Engineer: The target is prebacteriocin from Lactobacillaceae: MTEENSEILLNKMSKAYMDPEVEKIPELKKILLKHASELNENMSYIQVVTGLSNEISAYYLKHHSIPESVLNVYNHIKSEVRSGKIDADEMRKHALAAGILSFPINFGSL

The starting minibinder is: VIYISKKQLSNILINTFNYYFFFGADDDDDDPEVTLLNMKRAERIVRRLERRFEYYMRKGYIKIL

A model of the two together, with the target as the first chain:
Amino acid sequence: MTEENSEILLNKMSKAYMDPEVEKIPELKKILLKHASELNENMSYIQVVTGLSNEISAYYLKHHSIPESVLNVYNHIKSEVRSGKIDADEMRKHALAAGILSFPINFGSL
Amino acid sequence: VIYISKKQLSNILINTFNYYFFFGADDDDDDPEVTLLNMKRAERIVRRLERRFEYYMRKGYIKIL
């Protein structure tokens, strides 16, 4: 995995962590710190971004709001997926396997 | 009767949200307003699926462990 991609994501996460809006939200601080630590420990980039995006999605679904600085982190991941820097099929397999393997019936999202 | 855990249900909803957020819009714009609109679209789909689960639980077809 390229060092440039990981540095860009870490910079955006650091900016989100220092955002005064995020300072008021311990749940988001924990999410940002956990996944920044994983990147510094050389955990697989695709595993980190899959987990990070899942936790950001879970936060939004629970609270119906999200600070713009955290949106910028999430949108960066989306841009890497859609540009092909992250293998979309592998990321989707990581996310779906966790959900699909735990549930014997696929309801079909539509 | 289908038995699922709260974690399995949560994972299904989160994975559905991510799928529609990452692949449901044809737009690559970094604009926060566009990003929020795409998140709201994905949430609508997830809420519809959630209501479907609630209906099945009320009917006894699905039970939460």

How does it sit?

Analyst: All structures and binding effects here are computer predictions, not laboratory measurements. The binder uses two helices joined by an acidic loop. The first sets Phe17, Phe21 and Phe22 around the target's Tyr74, while the second lies along the target's Tyr60, Leu61 and Leu71. The loop meets the target's Asn75 and Arg82.

Engineer: Would G24K+F53I make a stronger or a weaker candidate?

Analyst: Stronger, the model suggests, so it becomes the current lead. Binder position 24, in the first helix, has no stable contact either way, and position 53, in the second, stops packing against the target's Phe107. The contacts leave the gain unexplained.

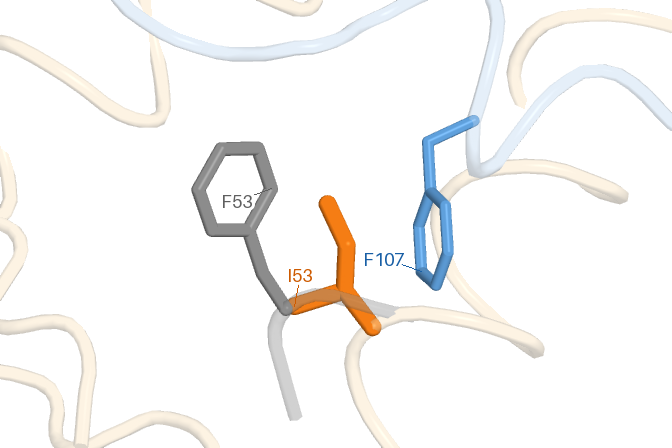
F53I is shown beside the target's Phe107, with the old side chain gray, the new one orange and target residues blue. Dashes in these pictures mark polar contacts in a single prediction; a bond that most other predictions lack is treated as absent in the text.

Engineer: Does T16I+F22L weaken binding?

Analyst: Yes, it is predicted to. The binder's Ile16 reaches the target's Phe107, but Leu22 gives up the target's Ser53, Ile77 and Met91. Leucine may fill that pocket less well than a ring.

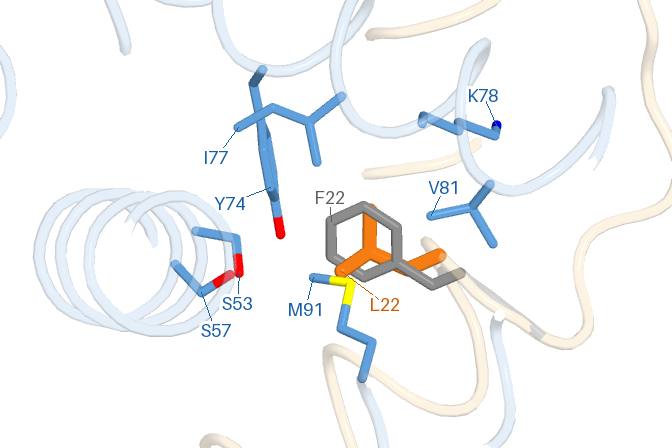
F22L is shown with the target's Ser53, Tyr74, Ile77 and Met91.

Engineer: Should I14L+N38Y raise or lower binding?

Analyst: Raise it, by prediction, and both mutations carry forward. The binder's Leu14 adds the target's Ser57 to its contacts with Asn54 and Ala58, while Tyr38, in the second helix, finds no lasting partner. The binder's backbone also gains hydrogen bonds to the target's Arg82. Neither mutation can take sole credit.

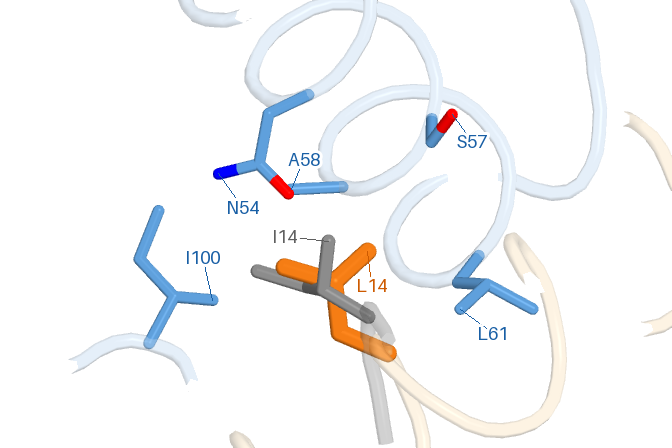
I14L is shown with the target's Asn54, Ser57 and Ala58.

Engineer: True or false: F22K+K40Y outperforms the current lead.

Analyst: False, it is expected to fall far short, with no reliable pose. The binder's Lys40 only grazed the target's Tyr60, whereas its Phe22 sat in a largely hydrophobic pocket. Burying a charge there is plausibly costly.

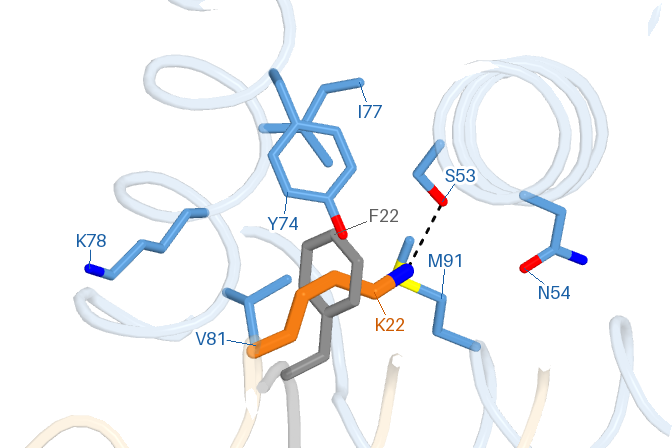
F22K is shown with the target's Tyr74, Ile77, Val81 and Met91.

Engineer: Is F21M+D29E stronger or weaker?

Analyst: Neither; it models about the same, so the lead stays. The binder's Met21 keeps the target's Lys78 but loses Tyr74, and Glu29 drops the loop's backbone bond to that lysine. New bonds from the loop to the target's Asn75 and Arg82 may compensate.

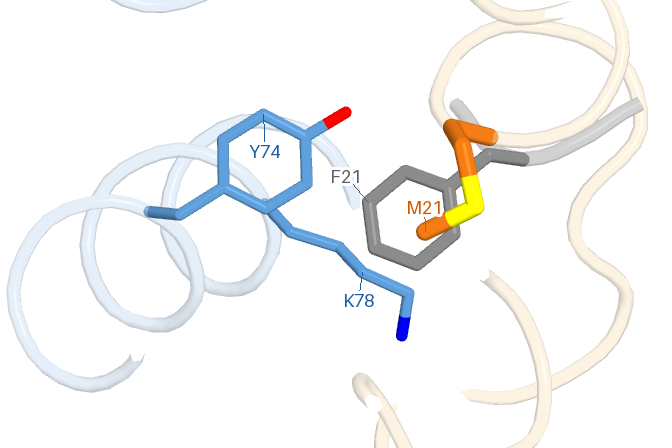
F21M is shown with the target's Tyr74 and Lys78.

Engineer: Does L14I+F22L make a weaker binder?

Analyst: Yes, far weaker in the prediction. The binder's Ile14 lets go of the target's Ser57, and Leu22 again misses the target's Ser53 and Met91. The two packing losses may add up.

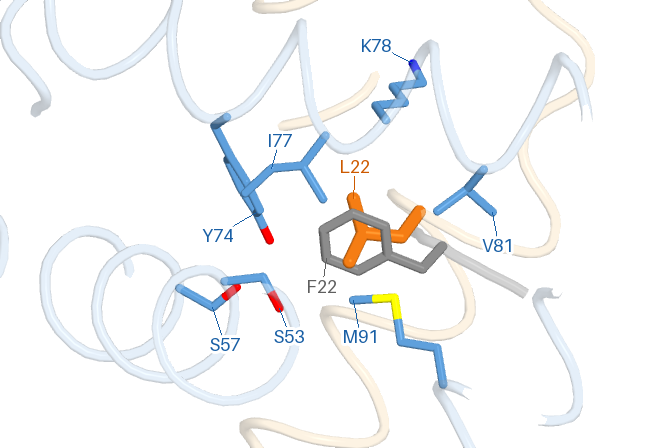
F22L is shown with the target's Ser53, Tyr74, Lys78 and Met91.

Engineer: Which way would I12T+F17L move binding?

Analyst: Sharply down, the model says. The binder's polar Thr12 loses packing against the target's Phe107, and Leu17 keeps the target's Ser57 and Leu61 but no longer reaches Tyr60. Both reduce hydrophobic contact from the first helix, a likely cause.

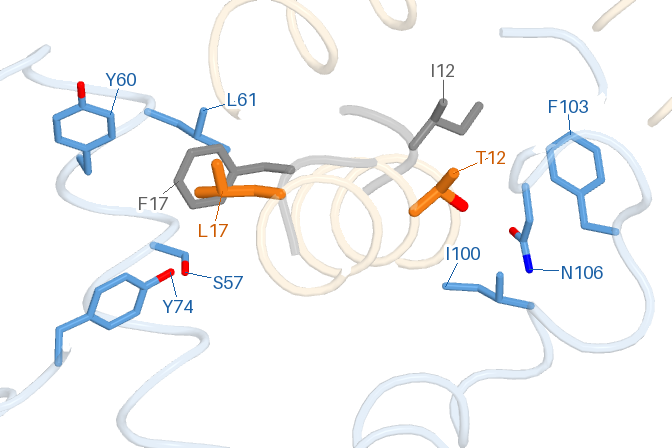
F17L and I12T are shown with the target's Ser57, Tyr60, Leu61 and Phe103.

Engineer: True or false: F17I+Y19W beats the current lead.

Analyst: False, it is predicted to do much worse, and its placement is uncertain. The binder's Tyr19 had no regular partner, but its Phe17 covered the target's Ser57, Tyr60 and Leu61. Isoleucine may not span that patch, though tryptophan's bulk could also interfere.

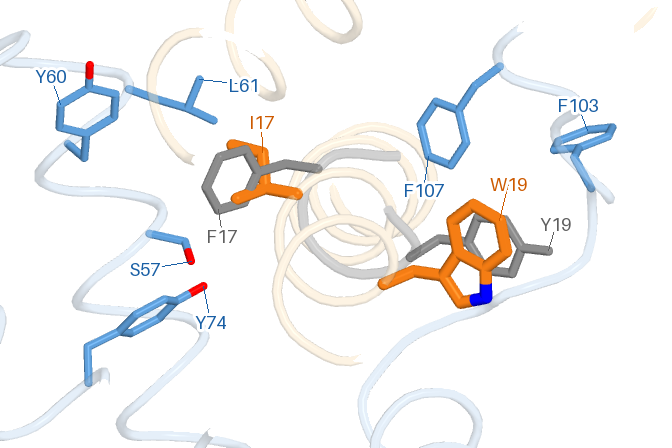
F17I and Y19W are shown with the target's Ser57, Tyr60, Leu61 and Phe107.

Engineer: Would E43V+V46Y be stronger or weaker?

Analyst: Much weaker by prediction, with no trustworthy pose. In the binder's second helix, Glu43 hydrogen-bonded to the target's Tyr60 and His64, which valine's side chain cannot do. Tyrosine may also be too large where the binder's Val46 rested on the target's Leu61.

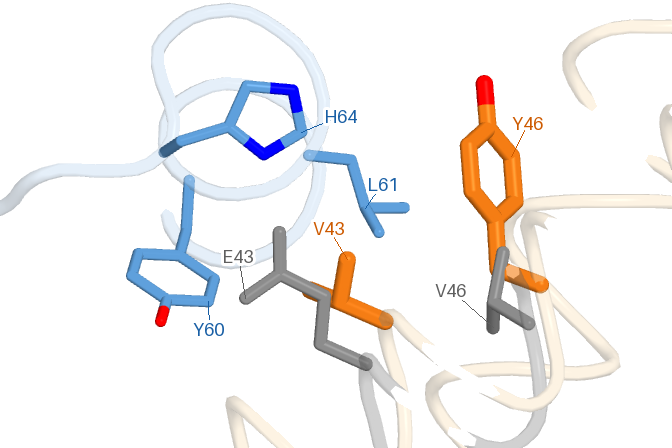
E43V and V46Y are shown with the target's Tyr60, Leu61 and His64.

Engineer: Does D26G+P32D weaken binding?

Analyst: Yes, according to the model. Binder loop position 26 only brushes the target's Arg82 either way. Asp32, early in the second helix, keeps the target's Leu71 and adds hydrogen bonds to Asn72 and Asn75, but lies near its Glu68. That repulsion, and the loss of the binder's Asp27 salt bridge to the target's Lys78, may outweigh the new bonds.

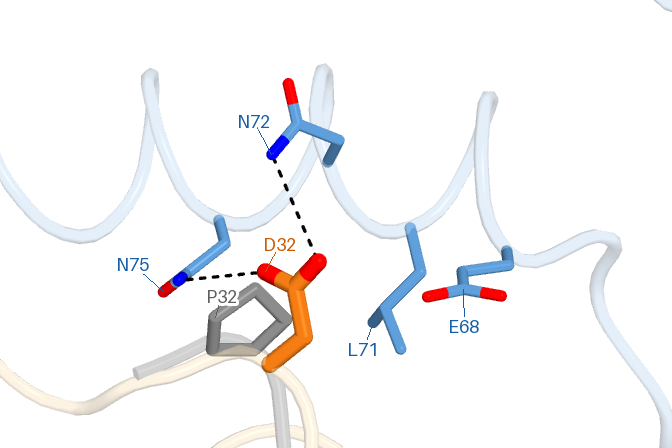
P32D is shown with the target's Glu68, Leu71, Asn72 and Asn75.

Engineer: Would F22V+D30L raise or lower binding?

Analyst: The prediction is a steep fall. The binder's Leu30 keeps the backbone bond to the target's Asn75 and adds packing there and at Ser79. Val22, however, retains only the target's Tyr74, probably leaving much of the pocket empty.

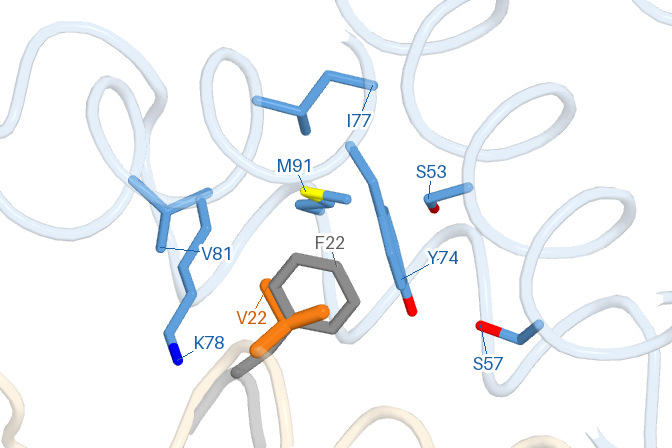
F22V is shown with the target's Ser53, Tyr74, Lys78 and Met91.

Engineer: True or false: L14V+P32V outperforms the current lead.

Analyst: False, it should underperform, by the model. The binder's Val14 loses the target's Ser57, while Val32 touches the target's Leu71 as proline did. Proline's rigidity may help there, but this round cannot separate the mutations.

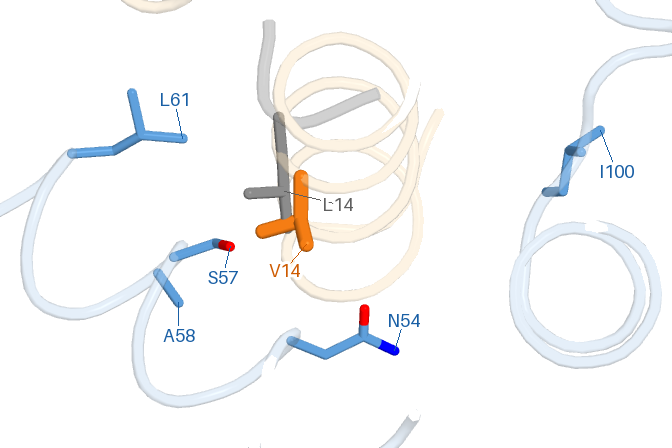
L14V is shown with the target's Asn54, Ser57 and Ala58.

Engineer: Is F23L+R47F a stronger or a weaker candidate?

Analyst: Stronger, as modelled, and it is the new lead. The binder's Leu23 keeps the target's Ala88 and Arg92 but releases Met91, and Phe47 forfeits arginine's hydrogen bonds to the target's Leu61 and His64. The binder's Phe22 now reaches the target's Val81, so better seating might offset those losses.

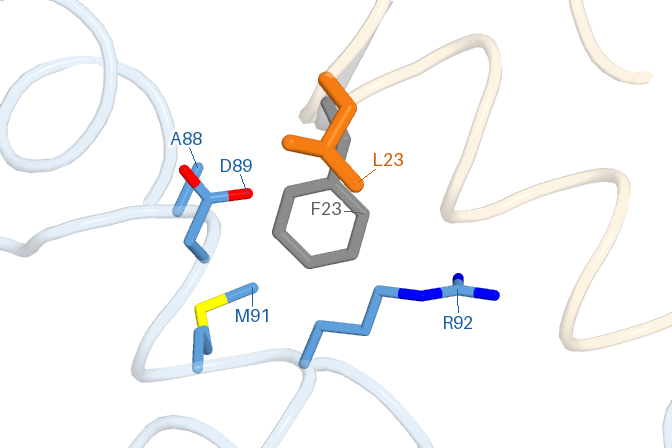
F23L is shown with the target's Ala88, Met91 and Arg92.

Engineer: Does T35D+V46K weaken binding?

Analyst: Yes, severely in the prediction, which finds no dependable pose. The binder's Thr35 packed against the target's Leu71 and hydrogen-bonded to its Asn75 and Lys78, while Val46 touched its Leu61. Both sites now receive a charge, which probably suits those leucines poorly.

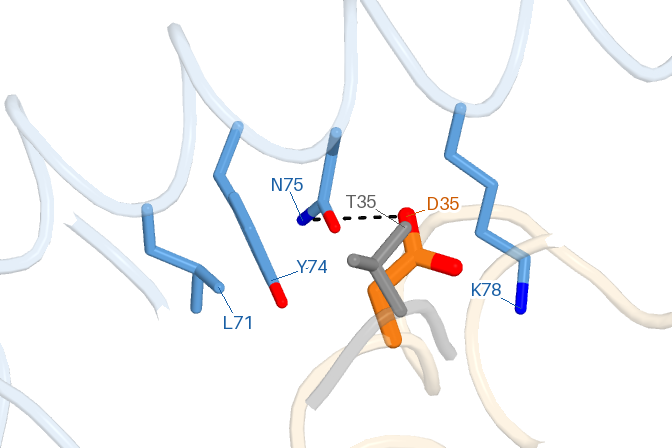
T35D is shown with the target's Leu71, Asn75 and Lys78.

Engineer: Should I12V+F22W raise or lower binding?

Analyst: Lower it, the model indicates. The binder's Val12 picks up the target's Phe103. Trp22 touches the target's Ile77, Val81 and Met91 but leaves Ser53 and Tyr74, and its backbone bond shifts from the target's Arg82 to Arg92. The larger ring seems to sit differently.

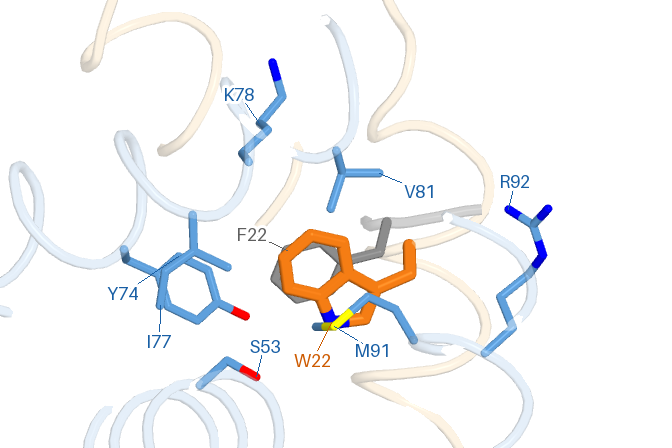
F22W is shown with the target's Tyr74, Ile77, Met91 and Arg92.

Engineer: True or false: N15H+D30A beats the current lead.

Analyst: False, it is predicted to trail badly. The binder's His15 gains the target's Ile100, but Ala30 cannot keep aspartate's hydrogen bond to the target's Ser79. Nearby backbone bonds to the target's Lys78 and Arg82 vanish or shift, suggesting a disturbed loop.

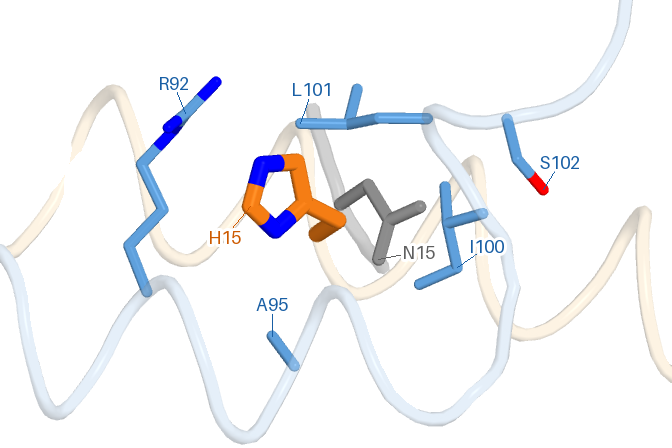
N15H is shown with the target's Ile100 and Leu101.

Engineer: Would V1Q+L14V be stronger or weaker?

Analyst: Stronger by prediction, so it takes the lead. The binder's terminal residue stays clear of the target, and Val14 keeps only the target's Ala58. Elsewhere, the binder's Ile12 and Phe22 gain the target's Ile105 and Ile77, respectively. L14V fared worse alongside P32V in an earlier lead, so its effect appears to depend on context.

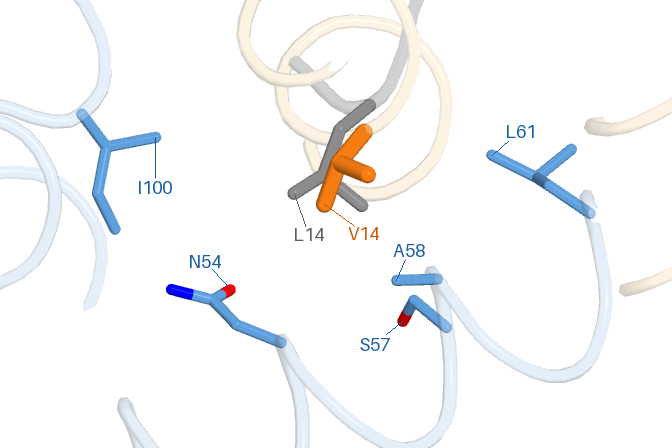
L14V is shown with the target's Asn54, Ser57 and Ala58.

Engineer: Does F22L+A25G make a weaker binder?

Analyst: Yes, a large drop is predicted. The binder's Gly25 adds a loop backbone bond to the target's Arg82, but Leu22 packs only against the target's Tyr74 and Lys78. The underfilled pocket is again the likely problem.

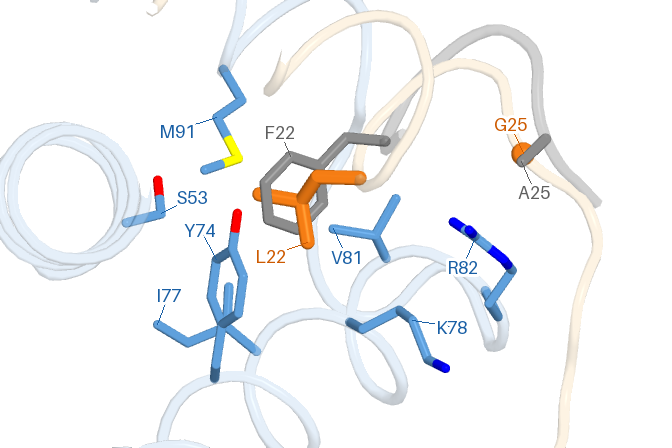
F22L and A25G are shown with the target's Tyr74, Lys78, Arg82 and Met91.

Engineer: Would T35N+R52K raise or lower binding?

Analyst: Lower it greatly, the model says. The binder's Asn35 still hydrogen-bonds to the target's Lys78 but loses the bond to Asn75 and the packing on Leu71 and Lys78. Lys52 loses only a glancing contact with the target's Phe107. Threonine's combination of methyl and hydroxyl may be what fits.

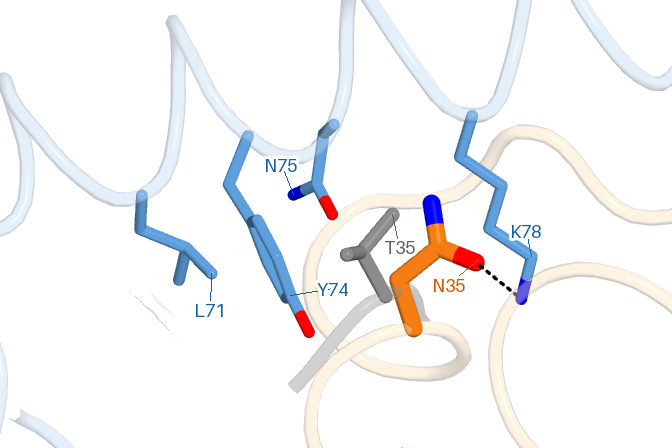
T35N is shown with the target's Leu71, Asn75 and Lys78.

Engineer: Which design is best overall?

Analyst: The lead from the V1Q+L14V round, predicted to bind far better than the start, with a confident interface. It carries V1Q+I14V+F23L+G24K+N38Y+R47F+F53I: QIYISKKQLSNILVNTFNYYFFLKADDDDDDPEVTLLYMKRAERIVFRLERRIEYYMRKGYIKIL

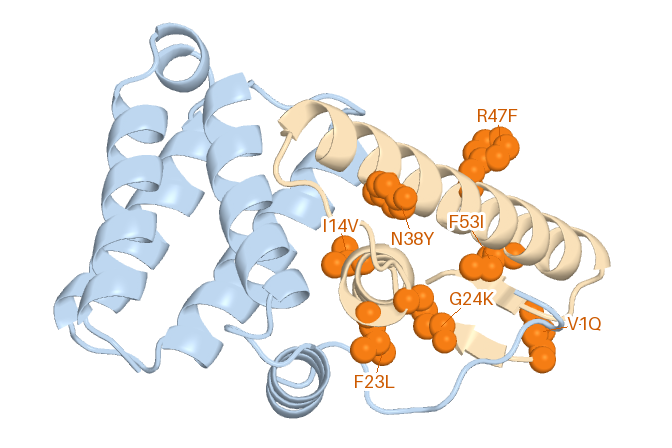
The final complex is shown with the target pale blue, the binder pale orange and side chains that differ from the start as orange spheres.

Engineer: What does this target want from a binder?

Analyst: Mutations came in pairs, so individual roles are inferred. The predictions favor phenylalanine at binder position 22, filling the pocket lined by the target's Tyr74, Ile77, Val81 and Met91, and another at 17, across the target's Tyr60 and Leu61. Binder positions 14, 21 and 23 accept some hydrophobic alternatives.

On the binder's second helix, they favor Thr35 for both packing and hydrogen bonding, Glu43 facing the target's Tyr60 and His64, and a small hydrophobic residue at 46. The binder's Asp27 and Asp30 suit the target's Lys78, Ser79 and Arg82.

They disfavor smaller, larger or charged replacements for the binder's Phe22, aliphatic ones for its Phe17, charge at its positions 35 and 46, and an acid near the target's Glu68.